The target is a thioredoxin-like protein from Desulfocapsaceae.

Target sequence: MSSIKWQTTLGYAEDSAIATRKPILLYFHDKNCIGCREMDKKTMASEEVVNFVNDHLIGLLIDSESKEAYDEYNTIWTPTLIVLDFHGREIQKTVGFHGPDSFLARMLLGTAKVYFAVGEYDAANVQFKKLMEKYPNSTTLPEAIFYHGINGYKQHNDPAALRRACEHLGEKYPESSWAKRATPYANL

Starting minibinder: MEYKGYDVEIKGDAPSEEVGILTFTFRRGKLEKPIDLLVEVKNMTKKRIMEKLEEAYEIFKLIN

The two are predicted to dock like this:
């Protein structure tokens, strides 16, 4: 039975991330935290979660005694999940307990945003599409649609990708902040 | 951190994205007293944490 292969040293995790081109997942953890015990039991023990993290991320466990890390990443909460790019830059922060499906949807979004941020638009597109296809009811969908539109514009120099994202958000998620942020794209 | 003559440890337990528990543990000598506050996780700035520390301290005084 495999488990997530957590690293404990940031420098080692960063070296591994560069070598493998995998984003880093920080897991801020306290063994006495109710949310953390539930996350370990239900989410981190899930076979699909274990496989995803071990195959696609460099997992780094941040112990509750690591006060410098809590300061650096501006969190007091456990559990907290932070996705970093290959150079340790923060891309996504998720606070609180998340079940296996919510975790996986958020990791797909986080990895897509890492690839988007580093200009790997083909890889980002794969992750956005996988998220939208596999988790169509996830709360990550409005943000995913927004960034997928920008990614399509950057990937293909296609302003219509931005307009389509605006239309999709306006039709399905009109009350979301992402629909509001997409309104400048309506006439492209 | 030091607050009003006590060493205070602050920890946050977030079983959801919306509501969490801040625990302020007041220590001095052999004294160790945790005070739990139920709070919103969103927008928990350092300023708001200090406001919650003041609330926790008032409760701590009442029970000690």
């Amino acid at each position: 039975m495999s488990s997530i292969k957590w690293q404990t040293t940031l420098g080692y995790a960063e070296d591994s991330a560069i070598a493998t081109r995998k984003p880093i997942l920080l897991y801020f953890h306290d063994k006495n935290c109710i949310g953390c015990r539930e996350m370990d039991k239900k989410t981190m023990a899930s076979e699909e979660v274990v496989n995803f993290v071990n195959d696609h991320l460099i997992g780094l466990l941040i112990d509750s005694e690591s006060k410098e890390a809590y300061d650096e990443y501006n969190t007091i909460w456990t559990p907290t999940l932070i996705v970093l790019d290959f150079h340790g830059r923060e891309i996504q922060k998720t606070v609180g307990f998340h079940g296996p499906d919510s975790f996986l949807a958020r990791m797909l979004l986080g990895t897509a945003k890492v690839y988007f941020a580093v200009g790997e638009y083909d890889a980002a597109n794969v992750q956005f599409k996988k998220l939208m296809e596999k988790y169509p009811n996830s709360t990550t969908l409005p943000e995913a649609i927004f960034y997928h539109g920008i990614n399509g514009y950057k990937q293909h120099n296609d302003p219509a990708a931005l307009r389509r994202a605006c239309e999709h958000l306006g039709e399905k998620y009109p009350e979301s902040s992402w629909a509001k942020r997409a309104t400048p794209y309506a006439n492209l | 951190m030091e607050y009003k003559g006590y060493d205070v440890e602050i920890k946050g337990d977030a079983p959801s994205e919306e509501v969490g528990i801040l625990t302020f543990t007041f220590r001095r000598g052999k004294l160790e007293k945790p005070i739990d506050l139920l709070v919103e996780v969103k927008n928990m700035t350092k300023k708001r944490i200090m406001e919650k520390l003041e609330e926790a301290y008032e409760i701590f005084k009442l029970i000690n």

All structures and binding effects here come from computation, not measurement.

The first mutant is K11H/E17S. Binder Lys11 forms a salt bridge with target Asp30, while binder Glu17 pairs with Arg106 and both packs against and hydrogen-bonds to His98. Due to K11H/E17S, the predicted interaction is undermined. No reliable pose emerges, possibly because both charge pairs are removed together. The starting design remains the parent sequence.

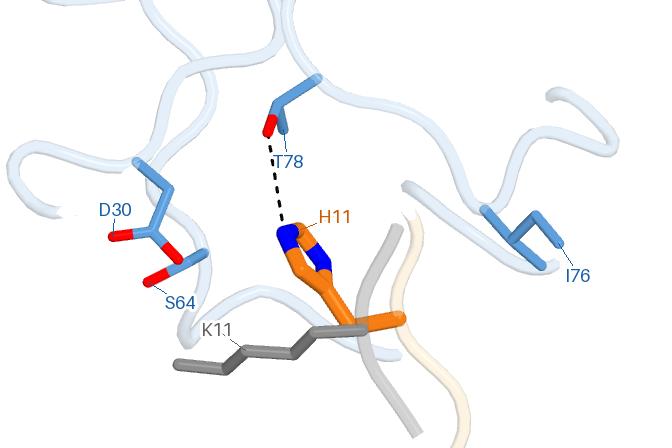
K11H near target Asp30, Ile76 and Thr78, with the old side chain gray, the new one orange and target residues blue. Here and below, any dashes link polar atoms that lie close in one sampled model; a bond that most other predictions lack is treated as absent in the text.

In E18D/V41I, binder Glu18 has no lasting target contact, and Val41 rests on the target's Trp77 and Val95. With these replacements, the modelled complex seems more tightly bound. Asp18 stays uninvolved and Ile41 keeps the same partners, so its extra carbon may fill this hydrophobic spot better. This becomes the parent sequence.

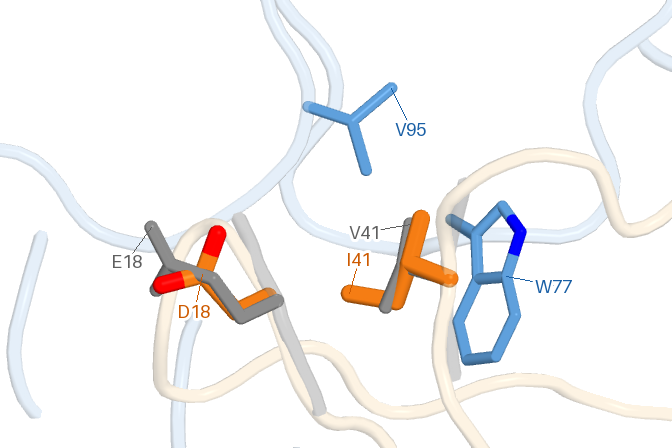
V41I and E18D, shown with target Trp77 and Val95.

Next is G12F/S16W. Binder Gly12 makes backbone hydrogen bonds with target Ile76 and Thr78, and Ser16 grazes Val95 through Phe97. The predicted call is reduced binding. Phe12 packs against Ile76 and Trp77 but loses the backbone bond to Ile76, and Trp16 adds little. Binder Leu22 and Ile49 also lose packing contacts, suggesting that the ring crowds its neighbors.

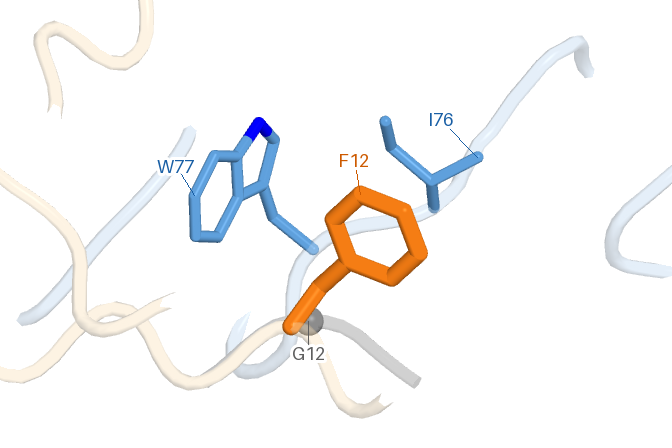
G12F beside target Ile76 and Trp77.

E17Q/L22F changes the binder glutamate that meets target His98 and Arg106, and a leucine lying against Ile76 and Trp77. The model says this weakens the interface. Gln17 hydrogen-bonds to Phe97 and His98 but cannot form the salt bridge. Phe22 keeps the leucine's partners, while binder Met44 leaves Trp77. Either lost charge or added bulk could be responsible.

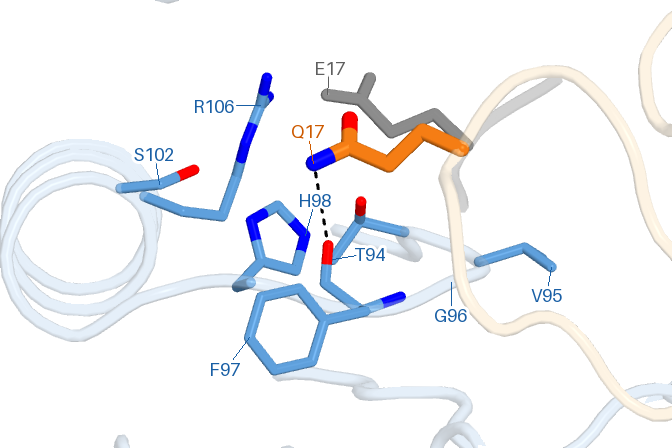
E17Q with target residues including Gly96, Phe97, His98 and Arg106.

In E9H/K11T/I49Y, binder Glu9 sits near the like-charged target Glu65, Lys11 bridges to Asp30 and Glu65, and Ile49 packs against Ile76. Due to these replacements, the interaction is predicted to suffer. His9 makes no stable contact, and Thr11 only brushes Ile76. Tyr49 adds a hydrogen bond to Trp77, but binder Met44 loses its packing there. Giving up the lysine's salt bridges plausibly outweighs any relief from repulsion.

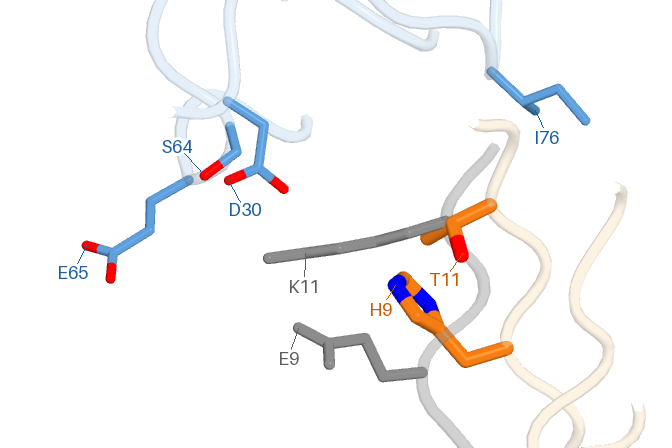
K11T and E9H with target Asp30, Ser64, Glu65 and Ile76.

G12Y/P15L/I41M alters the binder's backbone-bonded Gly12, a Pro15 that skims target Gly35 and Phe97, and the Ile41 on Trp77 and Val95. The modelled complex seems far more loosely bound. Leu15 reaches Ile34, but Met41 lets go of Val95, and Tyr12 loses the backbone bond to Ile76. Binder Ala14 loses its bond to Phe97, and Val39 and Ile49 lose their packing, so the strand and its surroundings probably sit less well.

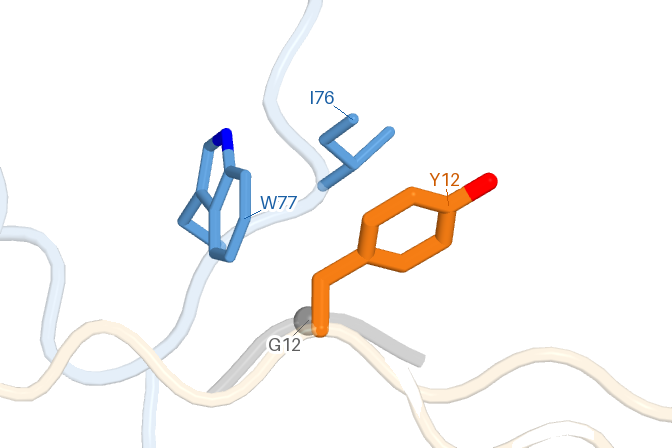
G12Y next to target Ile76 and Trp77.

G12P/P15I changes the same binder glycine, bonded to target Ile76 and Thr78, and the lightly touching proline. The prediction is greatly reduced binding. Ile15 packs against Ile34, and binder Glu17 loses Arg106. Pro12 keeps the bonds to Thr78 but not to Ile76. Proline has no backbone NH to donate, which likely makes it a poor fit here.

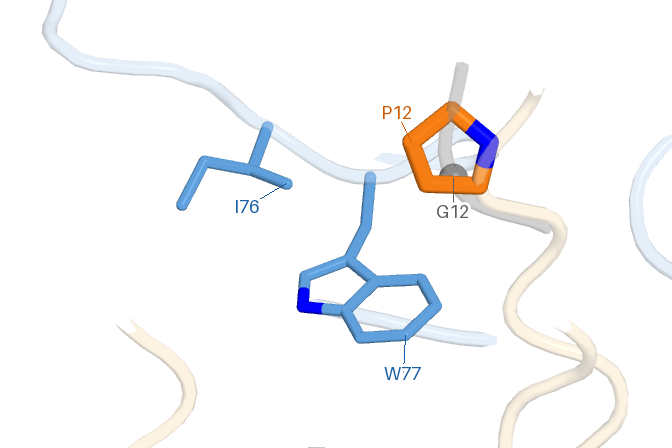
G12P beside target Ile76 and Trp77.

I41V/R48K restores valine where binder Ile41 meets target Trp77 and Val95, and replaces Arg48, which has no regular target contact. The model says the interface weakens. Val41 keeps both partners, Lys48 stays uninvolved, and binder Glu17 stops packing against His98. This supports a preference for isoleucine at 41, although neither comparison changes that position alone.

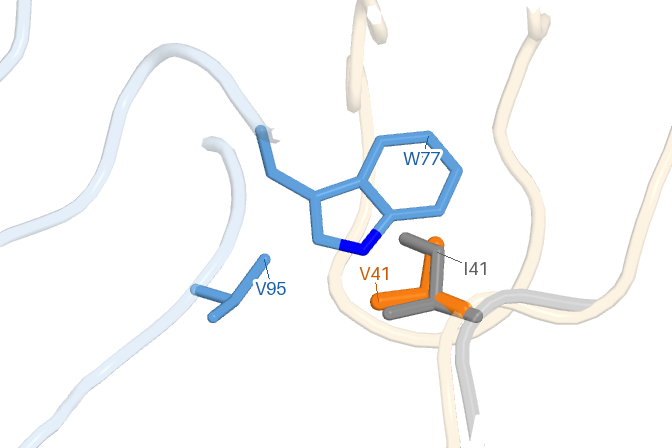
I41V with target Trp77 and Val95.

In E9H/D13Y, binder Glu9 lies near target Glu65, while Asp13 nestles against Cys33 and Ile34 and hydrogen-bonds to the backbone of Ile34 and Gly35. Due to this pair, the computed interaction is undermined. His9 gains a hydrogen bond to Glu65, but Tyr13 retains only the Cys33 contact. Aspartate's short carboxylate probably accepts bonds from these backbone NH groups in a way tyrosine cannot.

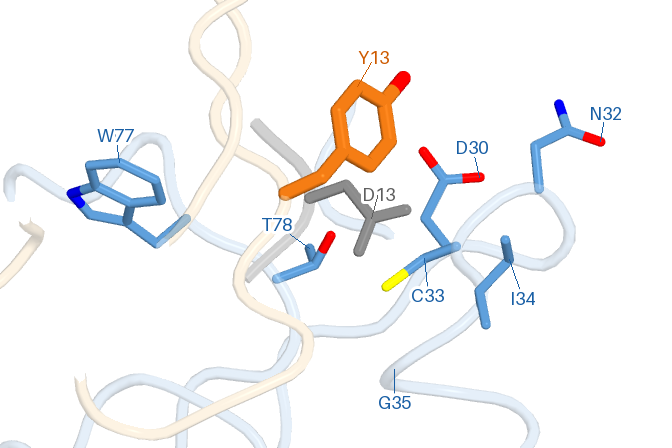
D13Y with target residues including Cys33, Ile34 and Gly35.

P15G/I49S replaces binder Pro15, at the fringe of target Gly35 and Phe97, and Ile49, which leans on Ile76. With both changed, the predicted complex seems looser. Gly15 remains marginal, and Ser49 trades its packing for a hydrogen bond to Trp77. Binder Ile10 and Lys46 pick up Ile76, but Glu17 loses Arg106. A floppier loop or the smaller, polar serine may be the cost.

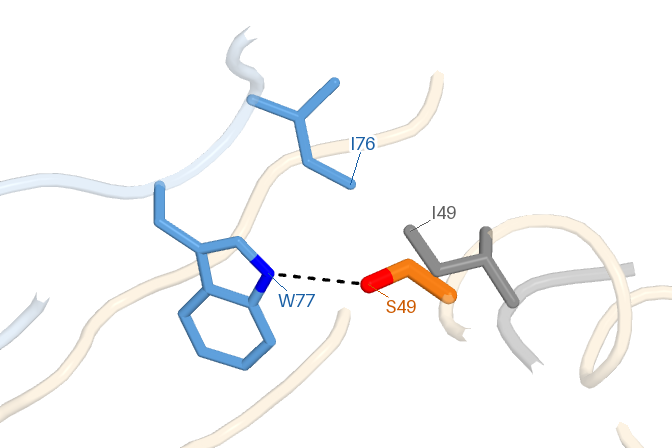
I49S near target Ile76 and Trp77, with the old binder laid onto the new pose.

P15F/V19E/K30S changes the same peripheral proline, along with binder Val19 and Lys30, neither of which holds a target contact. The predicted call is enhanced binding. Phe15 packs against target Ile34, while Glu19 and Ser30 stay uninvolved. Binder Glu17 swaps Arg106 for a hydrogen bond to Ser102. Covering hydrophobic Ile34 is a plausible gain, though Leu15 and Ile15 also reached it in mutants that fared badly with other changes. This is the new parent sequence.

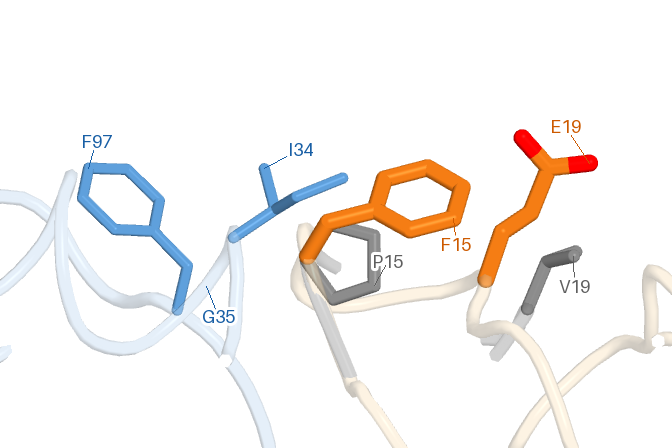
P15F and V19E, shown with target Ile34, Gly35 and Phe97.

F15L/I41G replaces the binder's Phe15, on target Ile34, and Ile41, on Trp77 and Val95. The model says this greatly weakens the interface. Leu15 still reaches Ile34, but Gly41 loses both partners, and the return of binder Glu17's salt bridge does not compensate. The emptied hydrophobic spot is the likelier cause.

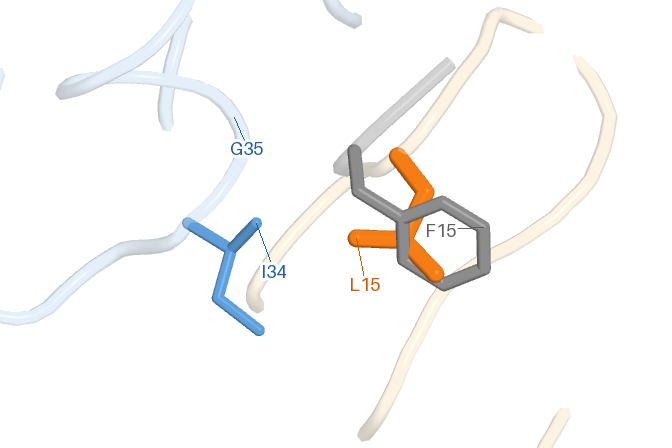
F15L with target Ile34 and Gly35.

In E9D/E17R, binder Glu9 just brushes target Lys67, and Glu17 packs against His98 and bonds to Ser102. Due to E9D/E17R, the predicted interaction is badly undermined. Asp9 gains a salt bridge with Lys67, but Arg17 makes only glancing contacts, and binder Ile41 loses Val95. A positive side chain probably fits poorly so near target Arg106.

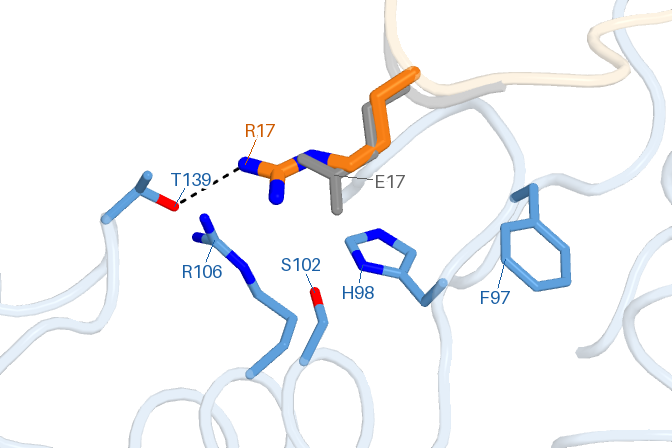
E17R with target Phe97, His98, Ser102, Arg106 and Thr139.

D36N/N43E changes binder Asp36, in a strand, and Asn43, in a loop, both without sustained target contacts. With this pair, the modelled complex seems more tightly bound. Neither new residue engages the target, so the contacts do not explain the gain. This becomes the parent sequence.

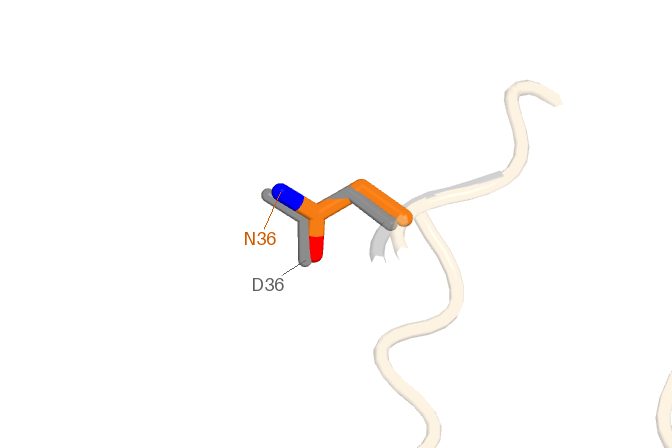
D36N, with no target residue close enough to be drawn.

In I10V/E17K, binder Ile10 grazes target Ile76, while Glu17 bonds to Phe97 through its backbone and meets His98 and Ser102. The prediction is sharply reduced binding. No dependable pose is found, but charge reversal at 17 is again the main suspect.

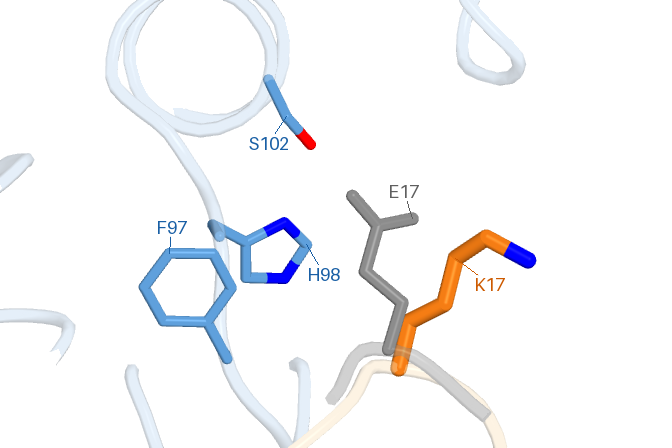
E17K with target Phe97, His98 and Ser102.

L22F/I41R replaces binder Leu22 and Ile41, which both rest on target Trp77, with Ile41 also meeting Val95. The model says the interface is much weaker. The pose is too uncertain to read, though a charged arginine and a bulkier ring plausibly disrupt this hydrophobic cluster.

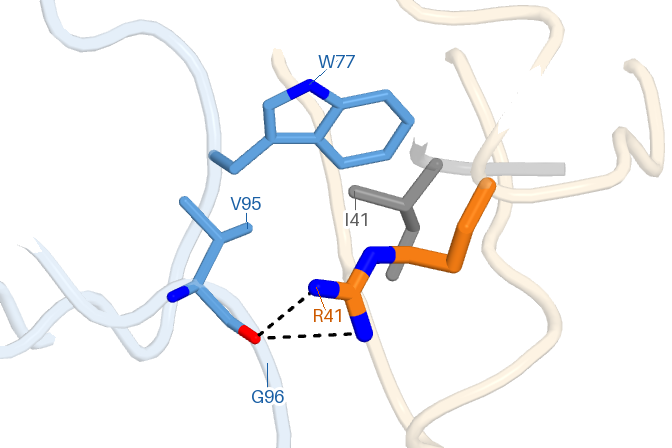
I41R with target Trp77, Val95 and Gly96.

The best design overall is the D36N/N43E mutant, carrying P15F/E18D/V19E/K30S/D36N/V41I/N43E relative to the start. It is predicted to bind far better than the starting design, with a confidently modelled interface.

Final sequence: MEYKGYDVEIKGDAFSEDEGILTFTFRRGSLEKPINLLVEIKEMTKKRIMEKLEEAYEIFKLIN

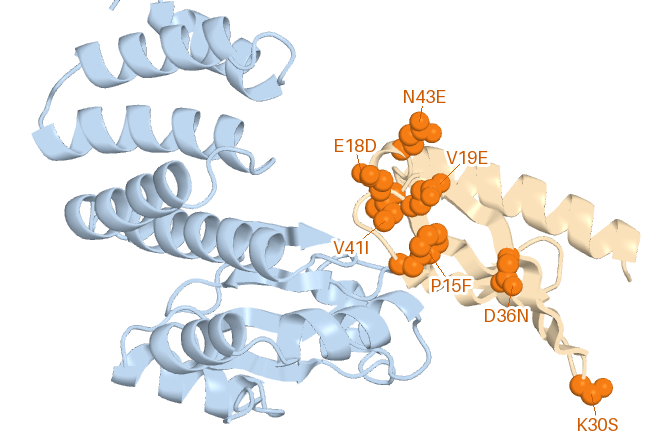
The whole final complex, with the target pale blue, the binder pale orange and side chains that differ from the start as orange spheres.

The predictions favor a binder whose backbone, from Gly12 to Glu17, hydrogen-bonds to target Ile76, Thr78 and Phe97. Glycine suits position 12, where rings and proline all lose the Ile76 bond. Aspartate at 13 suits the backbone of target Ile34 and Gly35, and phenylalanine at 15 covers Ile34. Glutamate is favored at 17, beside target His98 and Ser102. Lys11 also seems worth keeping, although its salt bridges are not among the final contacts.

Around target Trp77, the predictions favor the binder's hydrophobic cluster of Ala14, Leu22, Val39, Ile41 and Met44, with Ile41 also reaching Val95. They argue against bulk at 12, 13 or 22, positive charge at 17, and a cavity or charge at 41. Every mutant changes several residues, so these preferences are inferences from combinations.